Biochemist: The target is a gamma-butyrobetaine hydroxylase-like N-terminal domain-containing protein from Opitutae.

Target sequence: MKTYAEPRPLGSSEFVPIRFVRYLDEEDVFEVEFDTRETYRVMHEAIRRANGLTGRAEVDSVWIDAELHAGFLVRYRDGEWADCAWDFVRESPGA

Starting nanobody, numbered sequentially along the chain: QVQLVESGGGLVQAGGSLRLSCAASGLTSSIASMGWFRQAPGKEREFVAAISRGGSTYYADSVKGRFTISRDNSKNTQYLQMNSLKPEDTAVYYCAAALPSPDPGKGFDTYWGQGTQVTVSS

Structure prediction before any mutation:
Amino acid sequence: MKTYAEPRPLGSSEFVPIRFVRYLDEEDVFEVEFDTRETYRVMHEAIRRANGLTGRAEVDSVWIDAELHAGFLVRYRDGEWADCAWDFVRESPGA
Amino acid sequence: QVQLVESGGGLVQAGGSLRLSCAASGLTSSIASMGWFRQAPGKEREFVAAISRGGSTYYADSVKGRFTISRDNSKNTQYLQMNSLKPEDTAVYYCAAALPSPDPGKGFDTYWGQGTQVTVSS
Repeated sequence: MKTYAEPRPLGSSEFVPIRFVRYLDEEDVFEVEFDTRETYRVMHEAIRRANGLTGRAEVDSVWIDAELHAGFLVRYRDGEWADCAWDFVRESPGA
Repeated sequence: QVQLVESGGGLVQAGGSLRLSCAASGLTSSIASMGWFRQAPGKEREFVAAISRGGSTYYADSVKGRFTISRDNSKNTQYLQMNSLKPEDTAVYYCAAALPSPDPGKGFDTYWGQGTQVTVSS
């Protein structure tokens, strides 16, 4: 069953919680599923750029914001980290 | 040792404005995201607004267009400008901050302030 509502523009302030995130290492992208069950793909380079990261350390792990699922954390094997907010995901070009 | 201290709450007439502040201290890393939640008596705590380290903002529908969140990373402080206040905005407002956990087997650690009362009278 589909429920239609008026489309909202990407980048809207309407909050949608992230349900889970996984890293797809072959494609170097993050696959993000929201509580709405919609899925998005975020290019790792977009996340690096937004965080000012110039290194190419390997991804170690990915973590959802524990309280709101509002964003996620990428930990790297060299001890660095990056964050990615829920609306950045929804505004990013598809992978 | 991370502490979040809210200020700026109080009593205000409907249609008025308040500016909440939340200052963080005792930090061992950059703050990833900060935000505000509120809880009215007998209701569940609800999300109000949040801001990422890079400045991306998001709001609950009930406050959009009336509230503005901002942060000053050099002071580890964030602000919630609340305009056009309504009696329905009456609640205890809590500041929150998410930091990368020092335990590499975990993601975020979330810290909370003690809350500041906002009361909007008719």

Structural biologist: All structures and outcomes here are computational predictions, with no experimental check.

Biochemist: What does G105P do in the binder's CDR3?

Structural biologist: Its predicted effect is strongly negative. G105 only grazes target W63, yet with proline the model cannot place the binder reliably. Proline restricts the backbone, so the loop may need a shape that glycine allows.

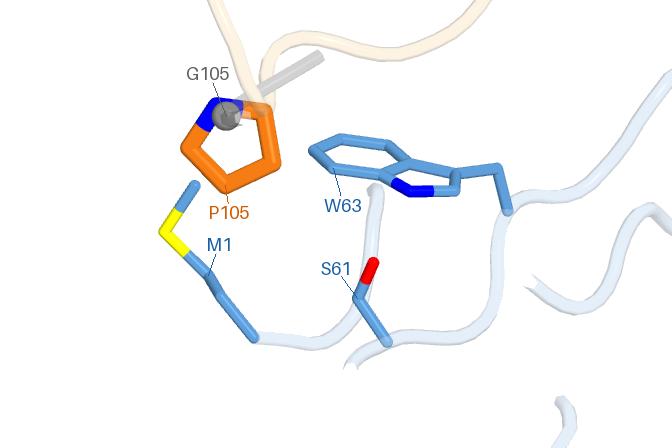
G105P near target M1, S61 and W63, with the old side chain gray, the new one orange and target residues blue. Here and below, any dashes link polar atoms that lie close in one sampled model; the text follows the consensus of the predictions, so the two can differ.

Biochemist: And G107A, in the same loop?

Structural biologist: It ranks far lower. The backbone of G107 hydrogen-bonds to target R75, and adding just a methyl group leaves no dependable binding pose. That suggests glycine's backbone freedom matters here.

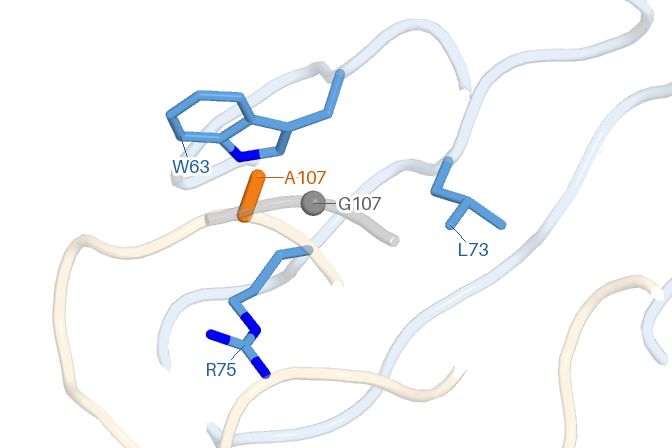
G107A with target W63, L73 and R75.

Biochemist: How does K106Y, between those glycines, compare?

Structural biologist: It ranks about level, so the parent sequence stays. Tyrosine keeps lysine's backbone hydrogen bond to target R75, a bond that needs no particular side chain. Binder F108 trades its contact with target F72 for one with W63.

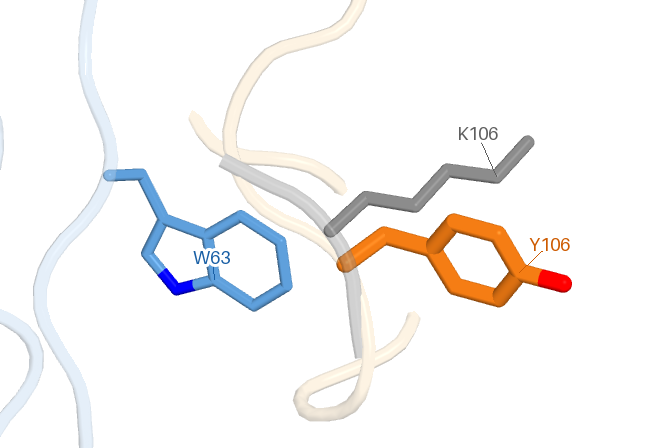
K106Y beside target W63.

Biochemist: What about an acidic residue, with G107D?

Structural biologist: That is expected to reduce affinity sharply. Aspartate could in principle pair with target R75, but glycine's backbone bond to that residue gives way to an uncertain pose. The charge apparently cannot make up for losing glycine.

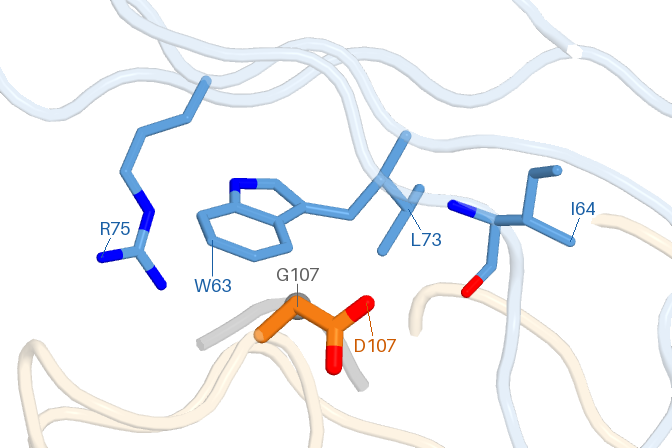
G107D with target W63, I64, L73 and R75.

Biochemist: What happens when K106E reverses the charge next door?

Structural biologist: The predicted effect is neutral, and lysine stays. The backbone bond to target R75 survives again. With basic, aromatic and acidic residues faring alike, this position seems to contribute mainly through its main chain.

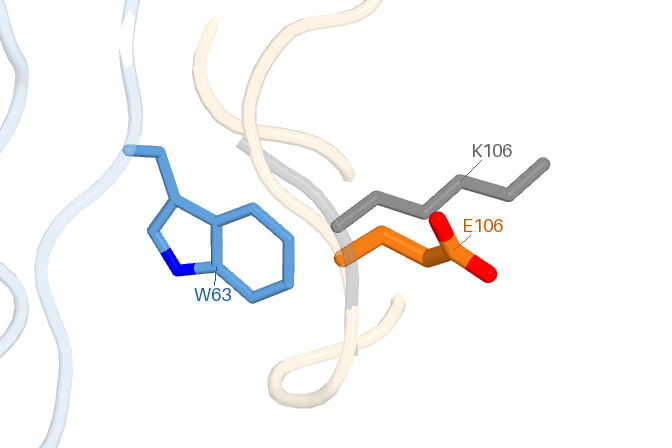
K106E beside target W63.

Biochemist: How does G107R fare?

Structural biologist: By the score it is far inferior. Where glycine bonds to target R75, arginine yields no credible complex. Since neutral and acidic replacements do the same, charge repulsion alone is an unlikely explanation.

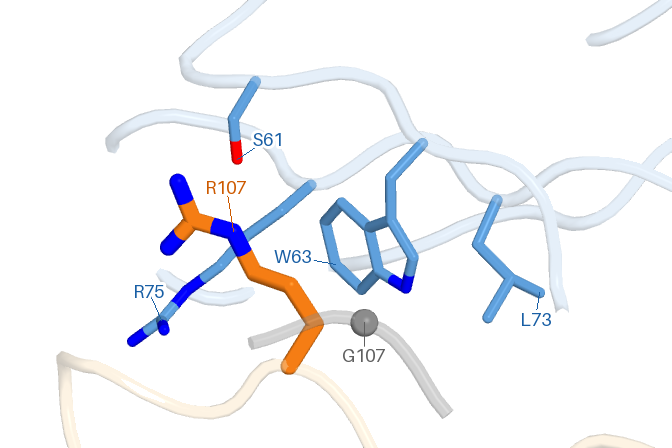
G107R with target S61, W63, L73 and R75.

Biochemist: Over in CDR1, what does S30G do?

Structural biologist: Expected affinity is essentially unchanged, and serine stays. S30 rests against target W81, whereas glycine hardly reaches it. That small contact appears to be worth little.

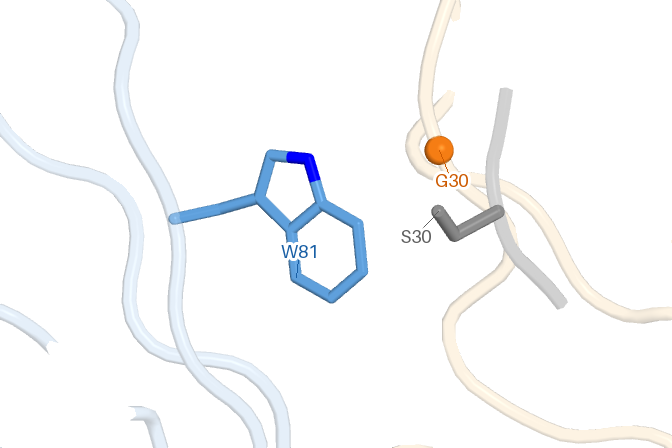
S30G beside target W81.

Biochemist: And T110R, toward the end of CDR3?

Structural biologist: This variant ranks much lower. T110 lies against target E67, and with arginine no convincing pose emerges. A positive charge might seem suited to that acidic loop, so the contacts leave the result unexplained.

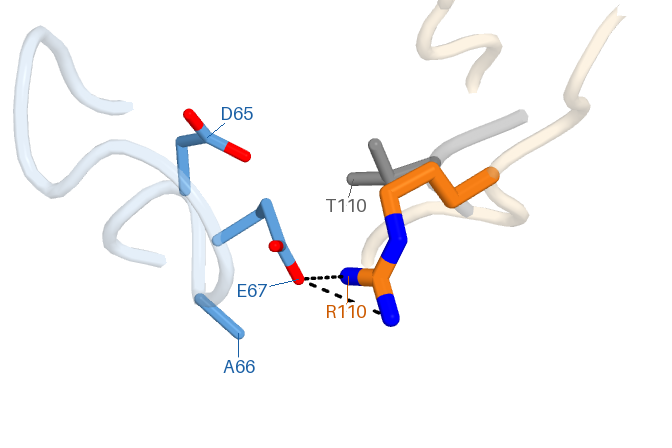
T110R with target D65, A66 and E67.

Biochemist: What comes of G54R in CDR2?

Structural biologist: The predicted effect is positive, and this becomes the parent sequence. Glycine has no consistent target contact, while arginine hydrogen-bonds to target N51 and the D83 backbone and forms a salt bridge with D83. Its long side chain, tipped with hydrogen-bond donors, plausibly suits this polar patch. Binder S56 also gains a bond to target D87, and binder Y58 to the backbone of target L68 and H69, although binder F108 leaves target F72.

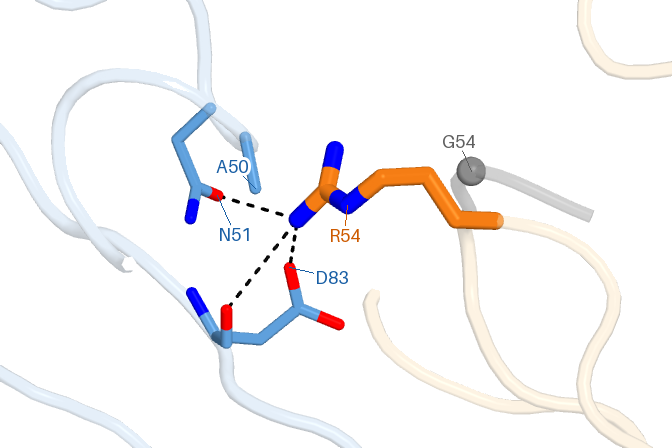
G54R with target A50, N51 and D83.

Biochemist: With R54 in place, how does A32Y in CDR1 do?

Structural biologist: It is inferior by the score. Alanine sits against target W81, while tyrosine lies against target D65 and D83 instead. Binder S33 loses its hydrogen bond to target D65, and binder Y58 its bond to the target L68 backbone. Framework F47 replaces F37 against that leucine. The larger ring probably disturbs the surrounding fit.

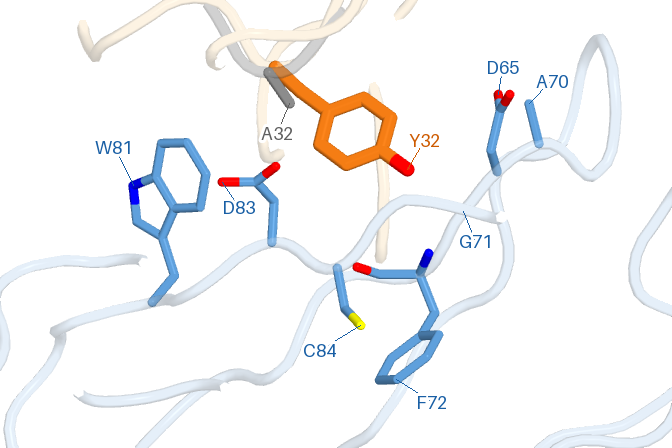
A32Y with target D65, A70, G71, F72, W81, D83 and C84.

Biochemist: What about R53H in CDR2?

Structural biologist: A large drop in affinity is expected. In the parent sequence, R53 hydrogen-bonds to target N51, lies against W81 and D83, and forms a salt bridge with D83. Histidine holds none of these steadily, presumably because it is shorter and mostly uncharged.

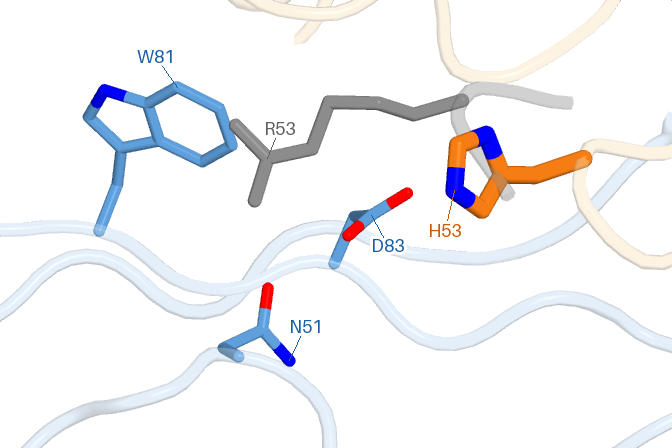
R53H with target N51, W81 and D83.

Biochemist: And R54K, which keeps the positive charge?

Structural biologist: It ranks far below the parent sequence. Lysine merely touches target N51, without arginine's hydrogen bonds or its salt bridge to target D83. Binder Y58 also loses its bond to the target H69 backbone. I infer that the reach and geometry of the guanidinium group matter beyond its charge.

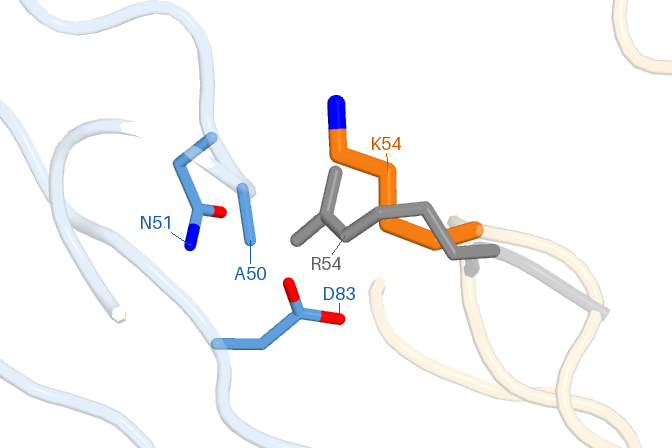
R54K with target A50, N51 and D83.

Biochemist: Back in CDR3, what does F108R do?

Structural biologist: The predicted effect is severely negative. Phenylalanine nestles against target W63, I64, D65 and L73, and with arginine the binder's placement becomes unreliable. This largely hydrophobic patch is probably a poor home for a charge.

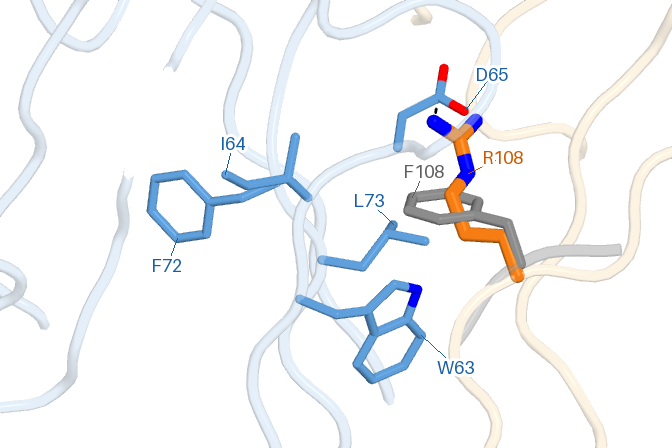
F108R with target W63, I64, D65, F72 and L73.

Biochemist: How about D103Y, earlier in that loop?

Structural biologist: That one ranks lower. Aspartate and tyrosine both only brush target R75, so the contacts do not account for the difference.

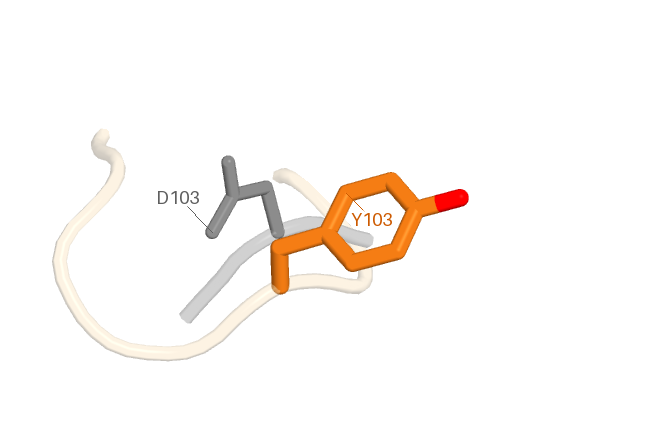
D103Y, with no target residue close enough to be drawn.

Biochemist: What is the outcome of S52N in CDR2?

Structural biologist: It is expected to reduce affinity. Serine lightly touches target A70 and A85, whereas asparagine meets target D83 and hydrogen-bonds to it. Binder A96 and F108 gain contacts with target L68 and F72, respectively. However, binder S30 leaves target W81, and the bonds from binder S33 to target D65 and binder Y58 to the target H69 backbone disappear. The new bond seems to cost too much elsewhere.

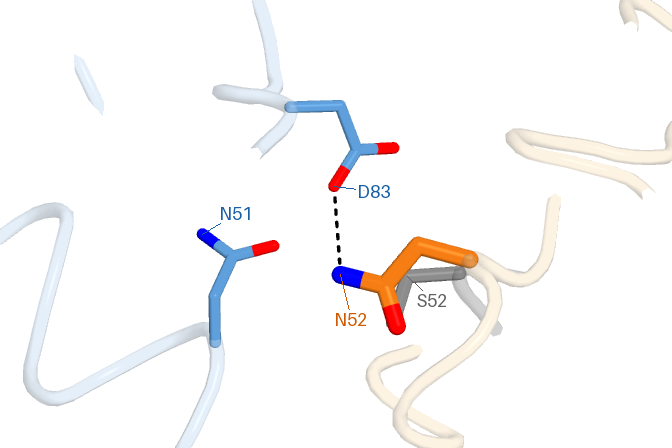
S52N with target N51 and D83, the old binder laid onto the new pose.

Biochemist: What does G107S do to this parent sequence?

Structural biologist: By the score, it is markedly inferior. Serine keeps the backbone bond to target R75 and adds contact with target W63, while binder Y58 loses its bond to the target H69 backbone. Preserving the R75 bond is evidently not enough, and the loop's shape may be subtly strained.

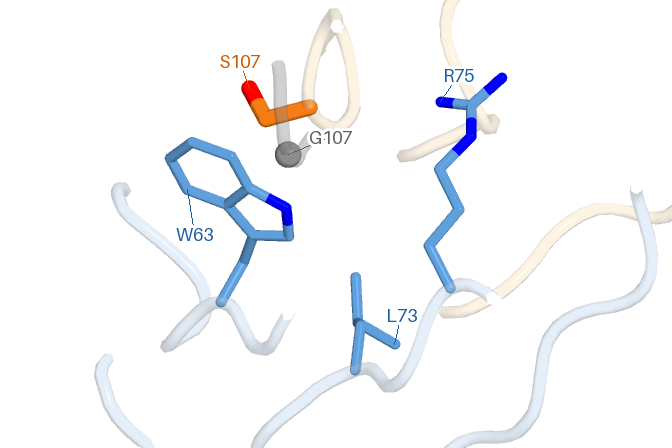
G107S with target W63, L73 and R75.

Biochemist: And a hydrophobic residue in CDR2, with S52I?

Structural biologist: It ranks much lower. Isoleucine presses on target A85, which serine only skims, but binder S33 loses its bond to target D65 and binder F108 comes off target W63. Asparagine also costs that S33 bond, suggesting little room for anything larger than serine.

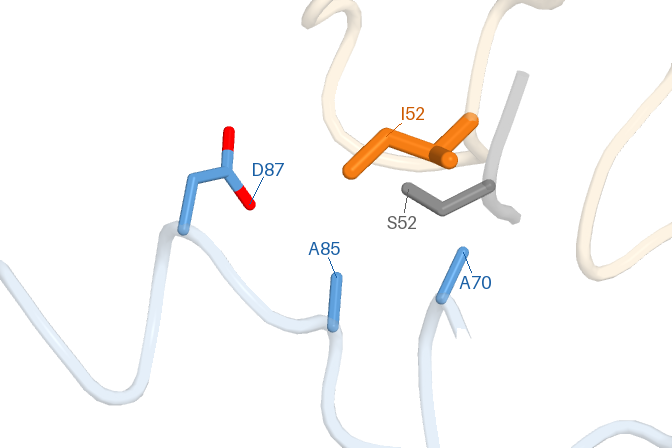
S52I with target A70, A85 and D87.

Biochemist: How does G107Q compare?

Structural biologist: Its predicted effect is negative. Glutamine lies against target W63 and lacks the backbone bond to target R75. Binder F108 loses contact with that tryptophan, while binder S33 gains one with target L68. The penalty is milder than with serine, so bulk alone cannot explain the preference for glycine.

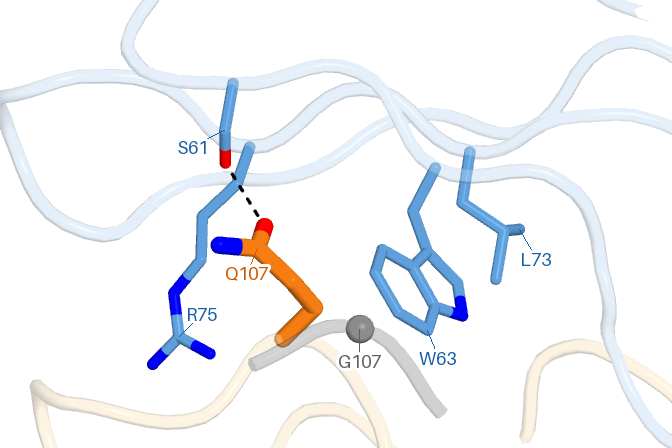
G107Q with target S61, W63, L73 and R75.

Biochemist: What about T110Y in CDR3?

Structural biologist: It is expected to enhance affinity, and the mutation is kept. Tyrosine retains threonine's contact with target E67 and adds hydrogen bonds to target D65 and the backbone of A66 and E67. Given the arginine result, length alone seems insufficient. A rigid, neutral ring with a polar tip may fit this loop better.

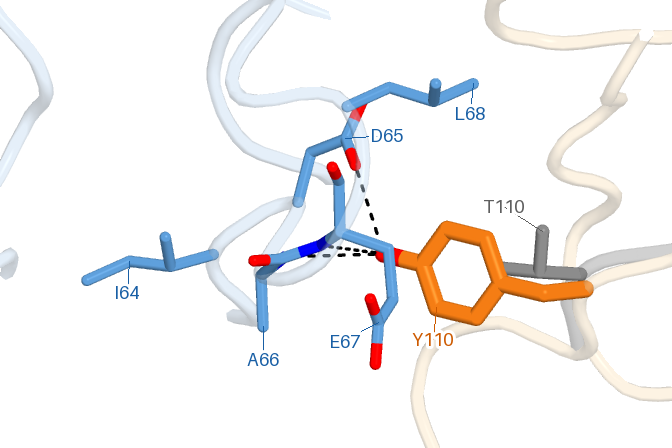
T110Y with target I64, D65, A66, E67 and L68.

Biochemist: Which design is best overall?

Structural biologist: The one carrying G54R+T110Y, which ranks far above the starting nanobody and has a confidently predicted interface.

Final sequence: QVQLVESGGGLVQAGGSLRLSCAASGLTSSIASMGWFRQAPGKEREFVAAISRRGSTYYADSVKGRFTISRDNSKNTQYLQMNSLKPEDTAVYYCAAALPSPDPGKGFDYYWGQGTQVTVSS

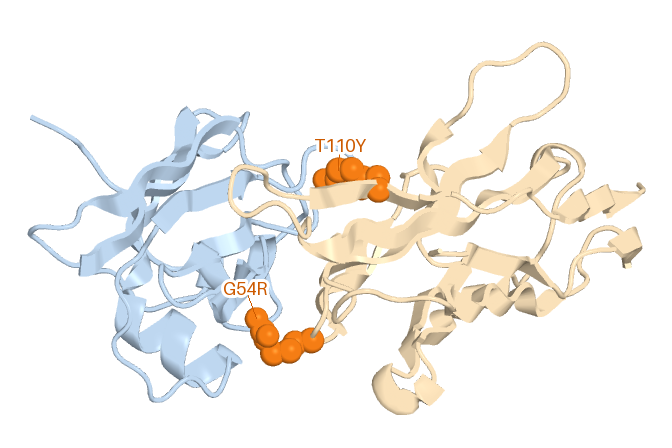
The final complex, with the target pale blue, the binder pale orange and the side chains that differ from the start as orange spheres.

Biochemist: So what does this target want from a binder?

Structural biologist: The predictions favor arginines at binder positions 53 and 54, around target N51, W81 and D83. They also favor phenylalanine at 108, against the hydrophobic patch around target W63, I64 and L73, and tyrosine at 110, bonding to the target's D65 to E67 loop. Binder S33, S56 and Y58 add polar contacts, though their side chains are not varied here.

CDR3 holds target R75 through its backbone and does best with glycines at 105 and 107, while binder positions 30 and 106 tolerate the changes tried. Small residues are preferred at binder 32 and 52, where larger ones gain local contacts but disrupt others. The predictions argue against replacing G107, and against proline at 105, tyrosine at 103, histidine at 53, lysine at 54, and arginine at 108 or 110.